Q: How does a binder grip a site that offers mostly small side chains, a few greasy patches and exposed backbone?

A: It generally needs polar groups that meet the backbone at the right distance, and nonpolar groups that fit closely enough to displace water. That is the problem on this STAS domain-containing protein, and the binder is a nanobody. Every structure and binding effect here is computed, and none is measured.

Q: The target sequence is: MVSHALEQGVLVVTVHDDPGSDGRAVLLARISDLVKGHAPTSLVLVLDGPAAADSAVGVVLRVHRLCSRLGLVMSVATHSAPVRRLLEADADAGGTRLVVLARADTAIRLTAAALTAAA

The starting nanobody is: QVQLVESGGALVQPGGSLRLSCAASGRSLSDYVMRWYRQAPGKEREWVAYISSSDDITLYEDSVKGRFTISRDDARNTVYLQMNSLKPEDTAVYYCAARDPRSLPVLLYWGQGTQVTVSS

This is the structural model for those sequences.
């Protein structure tokens, strides 16, 4: 269903399949557990081919609400223009921004750039 | 520009308790996500605990769950790490870190650290 990697505070989660109506709760729970278990500074969610479906949009938006509450930067990478439009239309401007891009490598690069600290 | 100063590190026996403080100046912490990290000699800095800016959501690394508690006191502009049932493996320099959740790029502001030593 999903795979993940952790790179310098960036959690990258790849969704491999369309969850359908029945799989949305399980998908949400799995992504939520990964986010809470790793406490990343940013999340990149990748929607590969069949995962770029309307049924995944609601899950993405609920994950985004979690990330906003946790103060995590979240981005979504998908080659599906219709899915990108749906995500951009529904993003909450009051929380952490949802960055929506076509390519995962771009999303990883943009969100990893700020992990160095000064005090 | 937020500045962070950790305090409360000490030498303590196994099974003991210790409370670390992270005092902030320059900006109010009420807008910031706060984290604790630790770094043992010869190892990479690792995440320990997390507290959100708005809803008091807390998260813990698995090895400290049930033993450590992160909290914040926005009136005193201070974050705490209560450490119970301390083990020798908890020996490290502990750092607090602050992040403004609205900022892009992601920037962490670090304190200078406080030493915790758990030894008999």
């Amino acid at each position: 269903m999903v795979s993940h990697a952790l790179e310098q505070g960036v959690l990258v989660v790849t969704v491999h399949d369309d969850p359908g109506s029945d799989g949305r709760a399980v998908l949400l729970a799995r992504i939520s557990d990964l986010v809470k278990g790793h406490a990343p500074t940013s999340l990149v969610l990748v929607l590969d081919g069949p995962a770029a479906a309307d049924s995944a949009v609601g899950v993405v938006l609920r994950v985004h609400r979690l990330c906003s509450r946790l103060g995590l930067v979240m981005s979504v990478a998908t080659h599906s223009a219709p899915v990108r439009r749906l995500l951009e239309a529904d993003a909450d401007a009051g929380g952490t921004r949802l960055v929506v891009l076509a390519r995962a490598d771009t999303a990883i690069r943009l969100t990893a750039a700020a992990l160095t600290a000064a005090a | 520009q937020v500045q962070l100063v950790e305090s409360g590190g000490a030498l303590v026996q196994p099974g003991g308790s210790l409370r670390l403080s992270c005092a902030a100046s320059g900006r109010s912490l009420s807008d910031y996500v706060m984290r604790w990290y630790r770094q043992a000699p010869g190892k990479e800095r690792e995440w320990v605990a997390y507290i959100s800016s708005s809803d008091d959501i807390t998260l813990y690394e698995d090895s400290v769950k049930g033993r450590f508690t992160i909290s914040r006191d926005d009136a005193r502009n201070t974050v705490y790490l209560q450490m119970n049932s301390l083990k020798p493996e908890d020996t490290a320099v502990y750092y607090c870190a602050a992040r403004d959740p609205r900022s892009l790029p992601v920037l962490l502001y670090w304190g200078q650290g406080t030493q915790v030593t758990v030894s008999s």

Numbering runs sequentially along each chain, without an antibody scheme. Each candidate is compared with the working design, the best so far.

The first has tyrosine in place of Val106, which sits in the binder's third binding loop, CDR3, against target Val73. Does the binder hold on any differently?

A: Yes, it is predicted to lose hold. No reliable bound arrangement emerges, so the new contacts are unknown. The ring may be too large for the space valine fills.

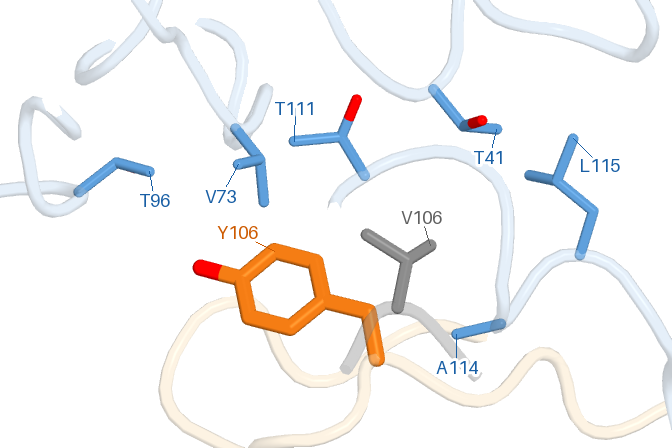
Tyrosine (orange) in place of Val106 (gray), laid onto the earlier pose, with target residues including Thr41, Val73 and Ala114 in blue. The close-ups each come from a single predicted structure, whose polar contacts are dashed; the description keeps to bonds found in a majority of the models.

Q: Binder Ser103, in CDR3, only grazes target Val73. Should I expect tyrosine in its place to change binding?

A: Expect binding to stay about the same. The tyrosine finds no lasting contact, so its extra surface probably goes unused.

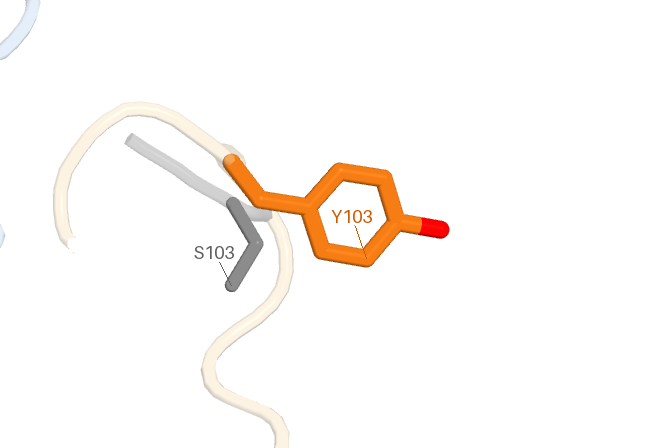
Tyrosine in place of Ser103, with no target residue close enough to draw.

Q: Binder Leu104, in CDR3, rests on target Val73. With arginine in its place, does the binder hold as well?

A: No, it is predicted to hold less well, and its placement becomes uncertain. A charged group may be a poor substitute for leucine beside a nonpolar valine.

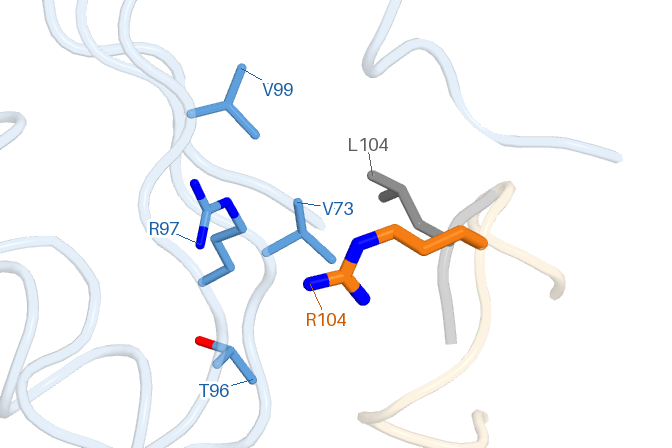
Arginine in place of Leu104, near target Val73, Thr96, Arg97 and Val99.

Q: What is the impact of valine in place of Leu107, a CDR3 residue lying against target Ala114?

A: Predicted binding strength is essentially unaffected. The shorter valine just brushes target Ala114 and Thr116, which suggests that leucine's fuller contact contributes little.

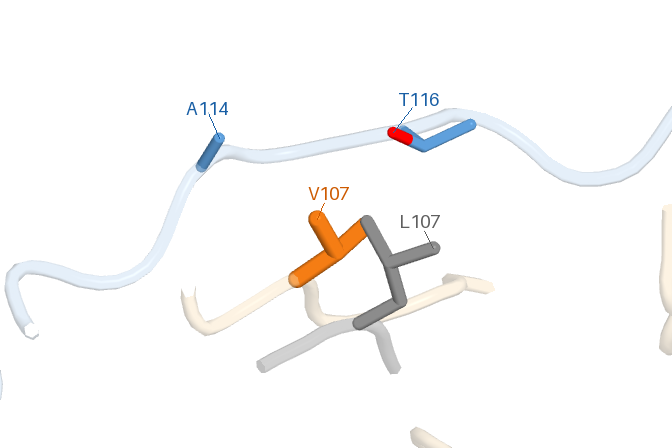
Valine in place of Leu107, near target Ala114 and Thr116.

Q: Binder Pro101, in CDR3, sits against target Gly71. If we swap in tyrosine, does the hold change?

A: Yes, the modelled hold weakens, and the complex has no dependable arrangement. Glycine lets a partner come close to the backbone, and a compact proline may suit that approach better.

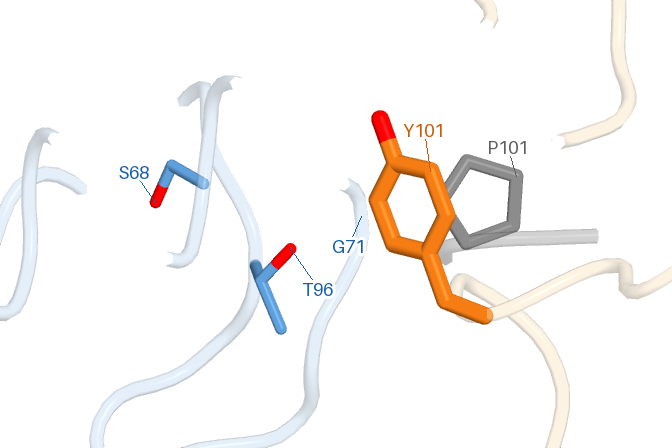
Tyrosine in place of Pro101, laid onto the earlier pose near target Ser68, Gly71 and Thr96.

Q: Binder Arg35, in CDR1, hydrogen-bonds to the backbone of target Ala39 and Pro40 and leans on Thr41. Would alanine in its place leave binding intact?

A: No, the prediction changes for the worse, with no clear docking position. Alanine's side chain cannot donate hydrogen bonds, which is the likely cost.

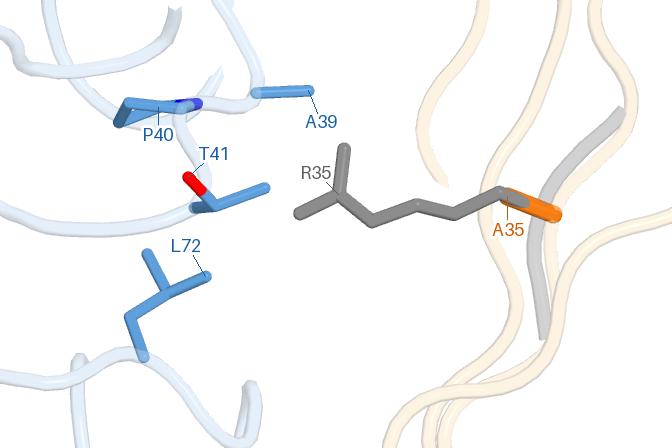
Alanine in place of Arg35, laid onto the earlier pose near target Ala39, Pro40 and Thr41.

Q: With proline in place of Val106, the CDR3 contact to target Val73, does the binder still hold as well?

A: No, its computed hold is weaker, and its position is unresolved. Proline restricts the backbone and removes an amide hydrogen, which the loop may not accommodate in this design.

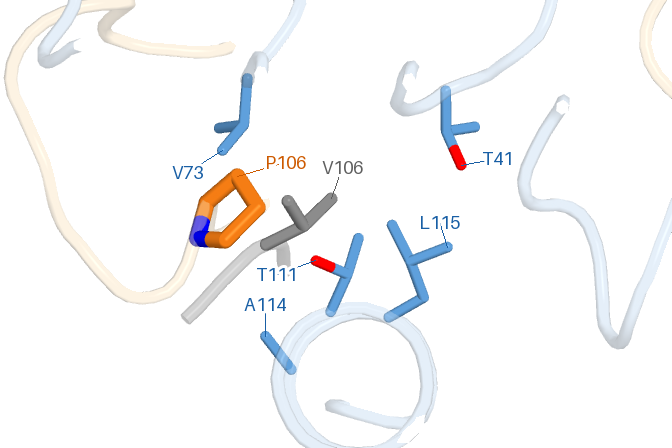
Proline in place of Val106, near target Thr41, Val73 and Ala114.

Q: Binder Tyr109, in CDR3, has no persistent target contact. What does leucine in its place do?

A: Modelled binding strength stays about level. Leucine lightly touches target Thr116, while binder Ile57 loses contact with target Arg69. Neither difference appears to count for much.

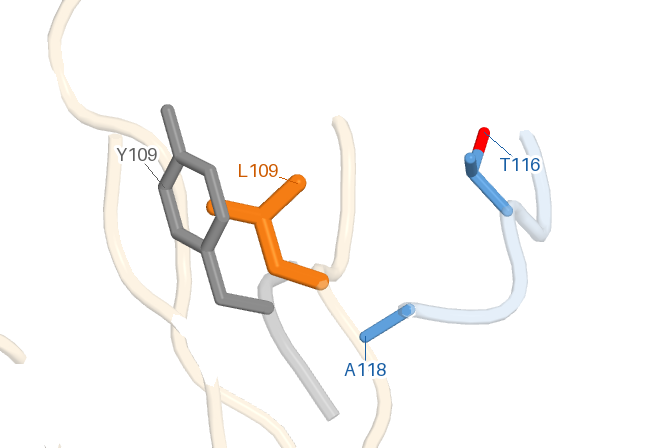
Leucine in place of Tyr109, near target Thr116 and Ala118.

Q: Binder Leu59, in CDR2, nestles against Lys36 and Leu70 on the target's helices. Does swapping in tyrosine alter the hold?

A: Yes, the binder is predicted to lose hold. Its new contacts cannot be assigned, but a long, flat ring may fit between those residues less easily than leucine.

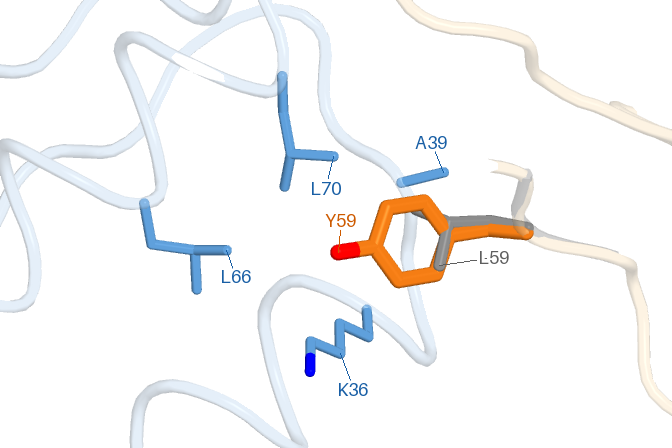
Tyrosine in place of Leu59, laid onto the earlier pose near target Lys36, Leu66 and Leu70.

Q: Binder Pro105, in CDR3, makes no regular contact with the target. Should I expect phenylalanine in its place to leave binding intact?

A: Expect a change for the worse, with no trustworthy bound structure. Contacts do not explain this, though proline may help shape the loop for its neighbors.

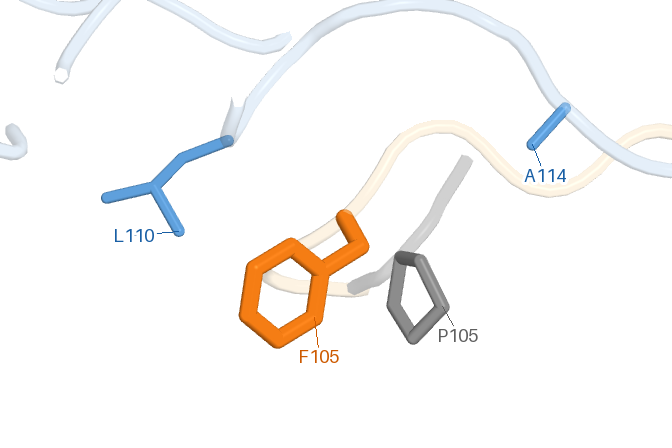
Phenylalanine in place of Pro105, near target Leu110 and Ala114.

Q: Does the binder hold as well with alanine in place of Pro101, the CDR3 residue against target Gly71?

A: No, it is predicted to hold less well, and its placement is doubtful. Since both small alanine and large tyrosine fare worse, proline's shape or rigidity probably matters beyond size alone.

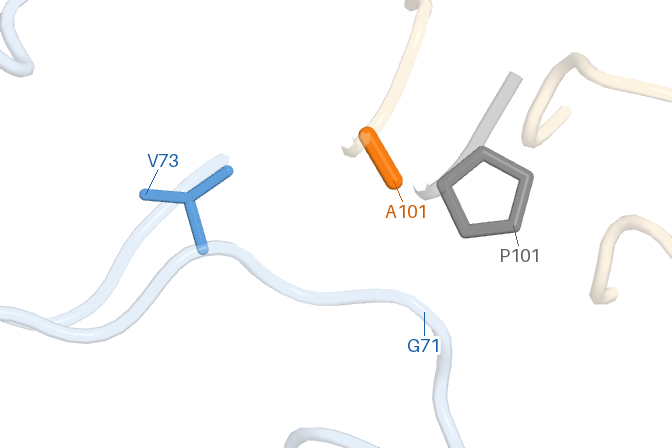
Alanine in place of Pro101, near target Gly71 and Val73.

Q: What is the effect of tyrosine in place of Leu104, where CDR3 meets target Val73?

A: Computed binding strength decreases, and no convincing arrangement appears. Arginine is also worse here, so charge is unlikely to be the whole story; leucine's smaller, nonpolar shape may fit better. The starting nanobody remains the working design.

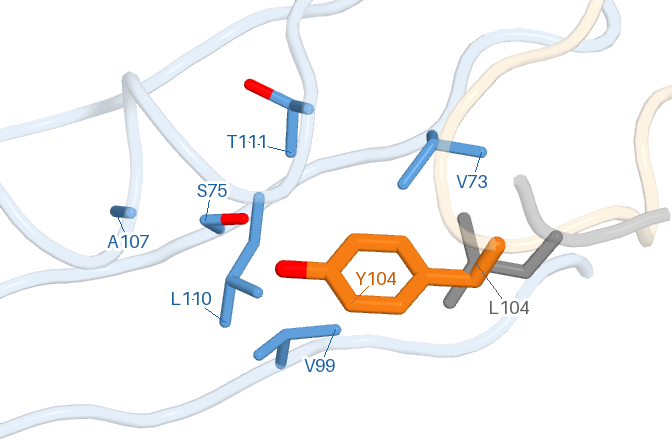
Tyrosine in place of Leu104, near target Val73, Val99 and Thr111.

Q: Binder Arg99, in CDR3, hydrogen-bonds to the backbone of target Gly71. If we swap in glutamine, does it hold any differently?

A: Yes, it is predicted to hold far better. Glutamine bonds instead to the backbone of target Thr41 and lies against that residue, while binder Leu104 leaves target Val73. The shorter, neutral amide may fit this backbone better, and it may ease repulsion from binder Arg35, which also touches target Thr41. This candidate becomes the working design.

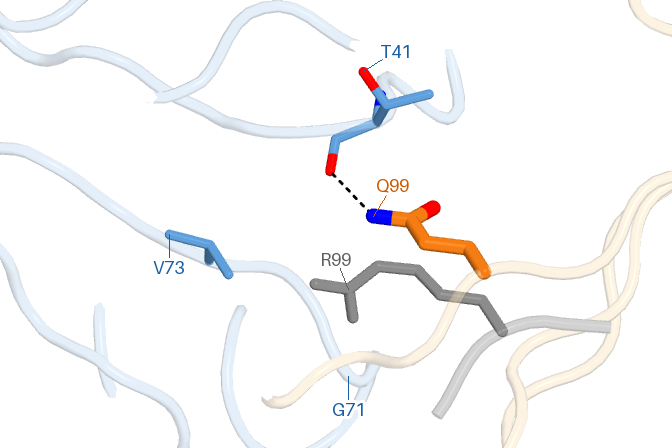
Glutamine in place of Arg99, near target Thr41, Gly71 and Val73.

Q: With Gln99 carried forward, binder Arg35 in CDR1 still bonds to the backbone of target Ala39 and Pro40 and touches Thr41. Should lysine in its place change binding?

A: The prediction changes for the worse. Lysine keeps the bond to Ala39 but loses Pro40 and Thr41, although binder Ser52 gains contact with target Leu70. Charge alone seems insufficient: arginine's broad, forked end can bridge backbone oxygens in a way that neither lysine nor alanine appears to match.

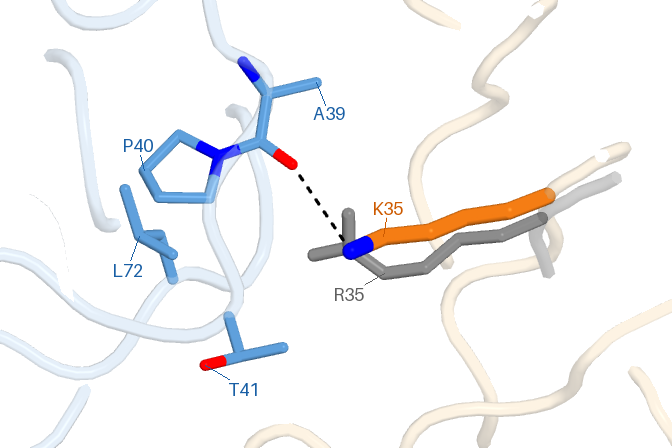
Lysine in place of Arg35, near target Ala39, Pro40 and Thr41.

Q: In the working design, CDR3's Val106 touches target Val73 and Ala113, and its backbone bonds to that of Ala114. With proline in its place now, does the binder hold as well?

A: Yes, about as well in the prediction. Proline lies against target Thr111 and Ala113, and binder Leu104 reaches target Val99. The same mutation fares worse in the starting design, so Gln99 may anchor the binder enough to let the loop rearrange. The working design keeps valine.

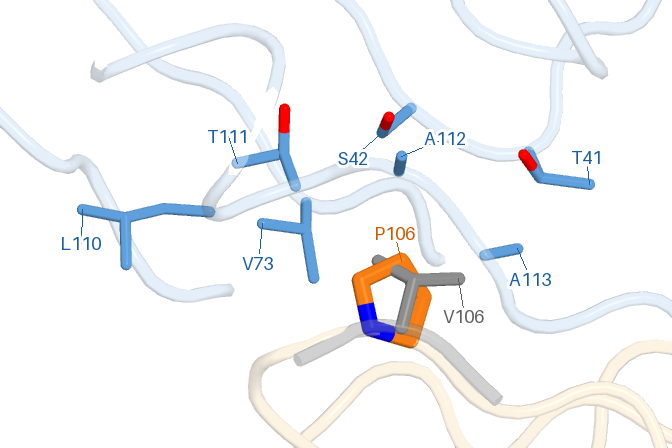
Proline in place of Val106, near target Val73, Thr111 and Ala113.

Q: What is the impact of glycine in place of Ser103, the CDR3 residue skimming target Val73?

A: Predicted binding strength is about unchanged. Glycine skims the same residue, binder Leu104 regains target Val73, and binder Val33 loses target Gly71. With tyrosine also tolerated, the side chain here seems to matter little.

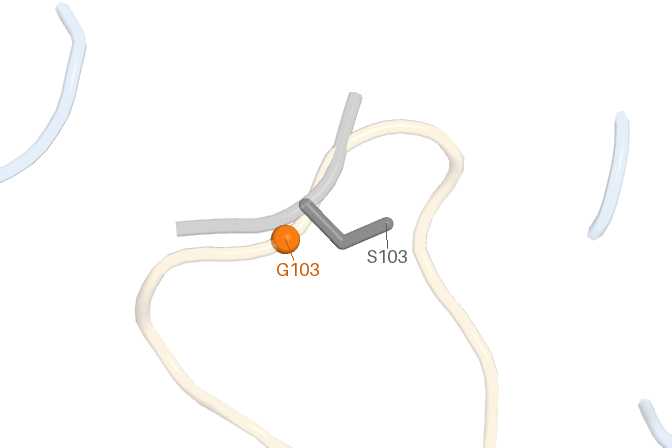
Glycine in place of Ser103, with no target residue near enough to show.

Q: Binder Tyr50, in CDR2, presses on target Leu70 and hydrogen-bonds to its backbone. Does swapping in histidine change the hold?

A: Not really; the modelled hold is much as before. Histidine keeps the hydrogen bond but loses the packing. Binder Ser52 and Leu59 pick up contact with target Leu70, perhaps compensating. Tyrosine stays in the working design.

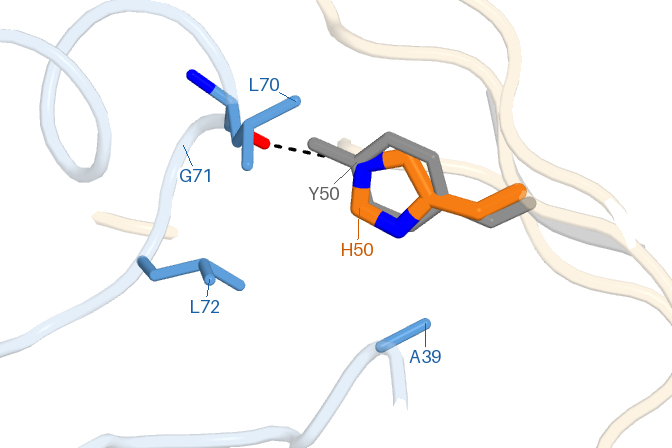
Histidine in place of Tyr50, near target Ala39, Leu70 and Gly71.

Q: Binder Ser52, in CDR2, scarcely reaches target Arg69. Should I expect isoleucine in its place to leave binding intact, or change it?

A: Expect a change for the worse. Isoleucine does settle against target Leu70, so the contacts do not explain the loss. Its branched bulk might disturb the loop, or serine's hydroxyl might help hold the loop's shape.

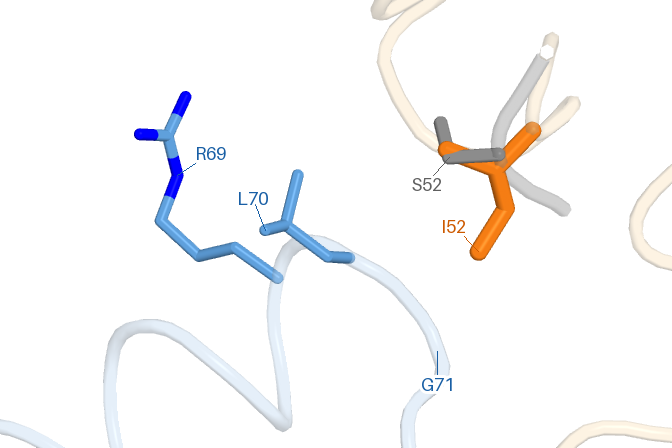
Isoleucine in place of Ser52, near target Arg69, Leu70 and Gly71.

Q: Binder Val33, in CDR1, lies against target Gly71. With isoleucine in its place, does the binder hold as well as before?

A: Yes, and it is predicted to hold even better. Isoleucine touches the same glycine, and its extra carbon may fill the space over that backbone more snugly. This mutation is kept.

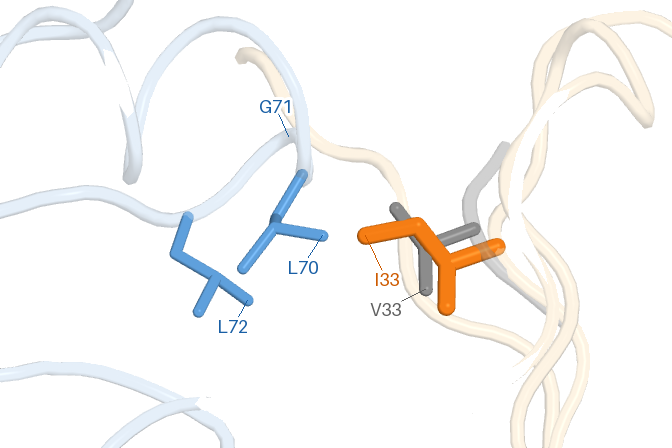
Isoleucine in place of Val33, near target Leu70, Gly71 and Leu72.

Q: Which design comes out best overall?

A: The one with glutamine in place of Arg99 and isoleucine in place of Val33. Its predicted binding is far better than the starting nanobody's, and its interface is modelled with confidence.

Its sequence is: QVQLVESGGALVQPGGSLRLSCAASGRSLSDYIMRWYRQAPGKEREWVAYISSSDDITLYEDSVKGRFTISRDDARNTVYLQMNSLKPEDTAVYYCAAQDPRSLPVLLYWGQGTQVTVSS

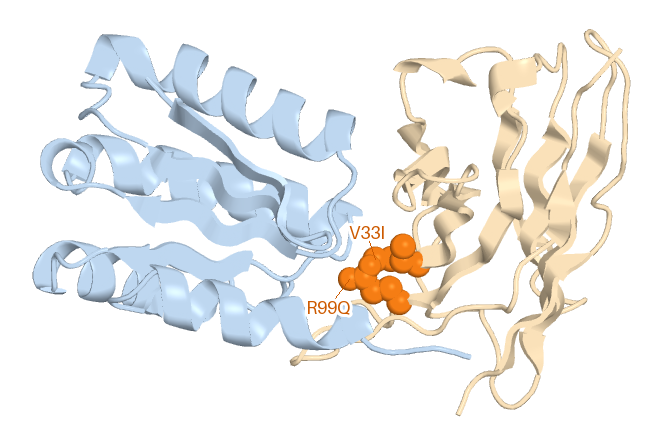
The whole final complex, with the target pale blue, the binder pale orange, and binder Ile33 and Gln99 as orange spheres.

Q: What does this target want from a binder?

A: The predictions favor well-placed hydrogen bonds to its backbone. Binder Arg35 and Gln99 engage the target loop from Ala39 to Thr41, with arginine preferred at the first position and a neutral amide at the second. Binder position 50 bonds to the backbone of target Leu70, where tyrosine or histidine serves. The backbones of binder Val106 and Trp110 also pair with those of target Ala114 and Ala119.

Around those bonds, the predictions favor compact nonpolar side chains: binder Ile33 and Pro101 over target Gly71, Leu59 against target Lys36, and Leu104, which ends up against target Arg97 and Thr111. Binder Trp47 covers target His38 and Ala39, and Ile57 covers target Arg69 and Leu70, though no candidate tests either.

They disfavor shortening binder Arg35, replacing Pro101, or putting isoleucine at 52, arginine at 104, tyrosine at 59, 104 or 106, or phenylalanine at 105. Binder positions 103, 107 and 109 tolerate the mutations tried without gaining from them. These preferences can depend on the rest of the design, as proline at 106 shows, and an added contact does not by itself mean stronger predicted binding.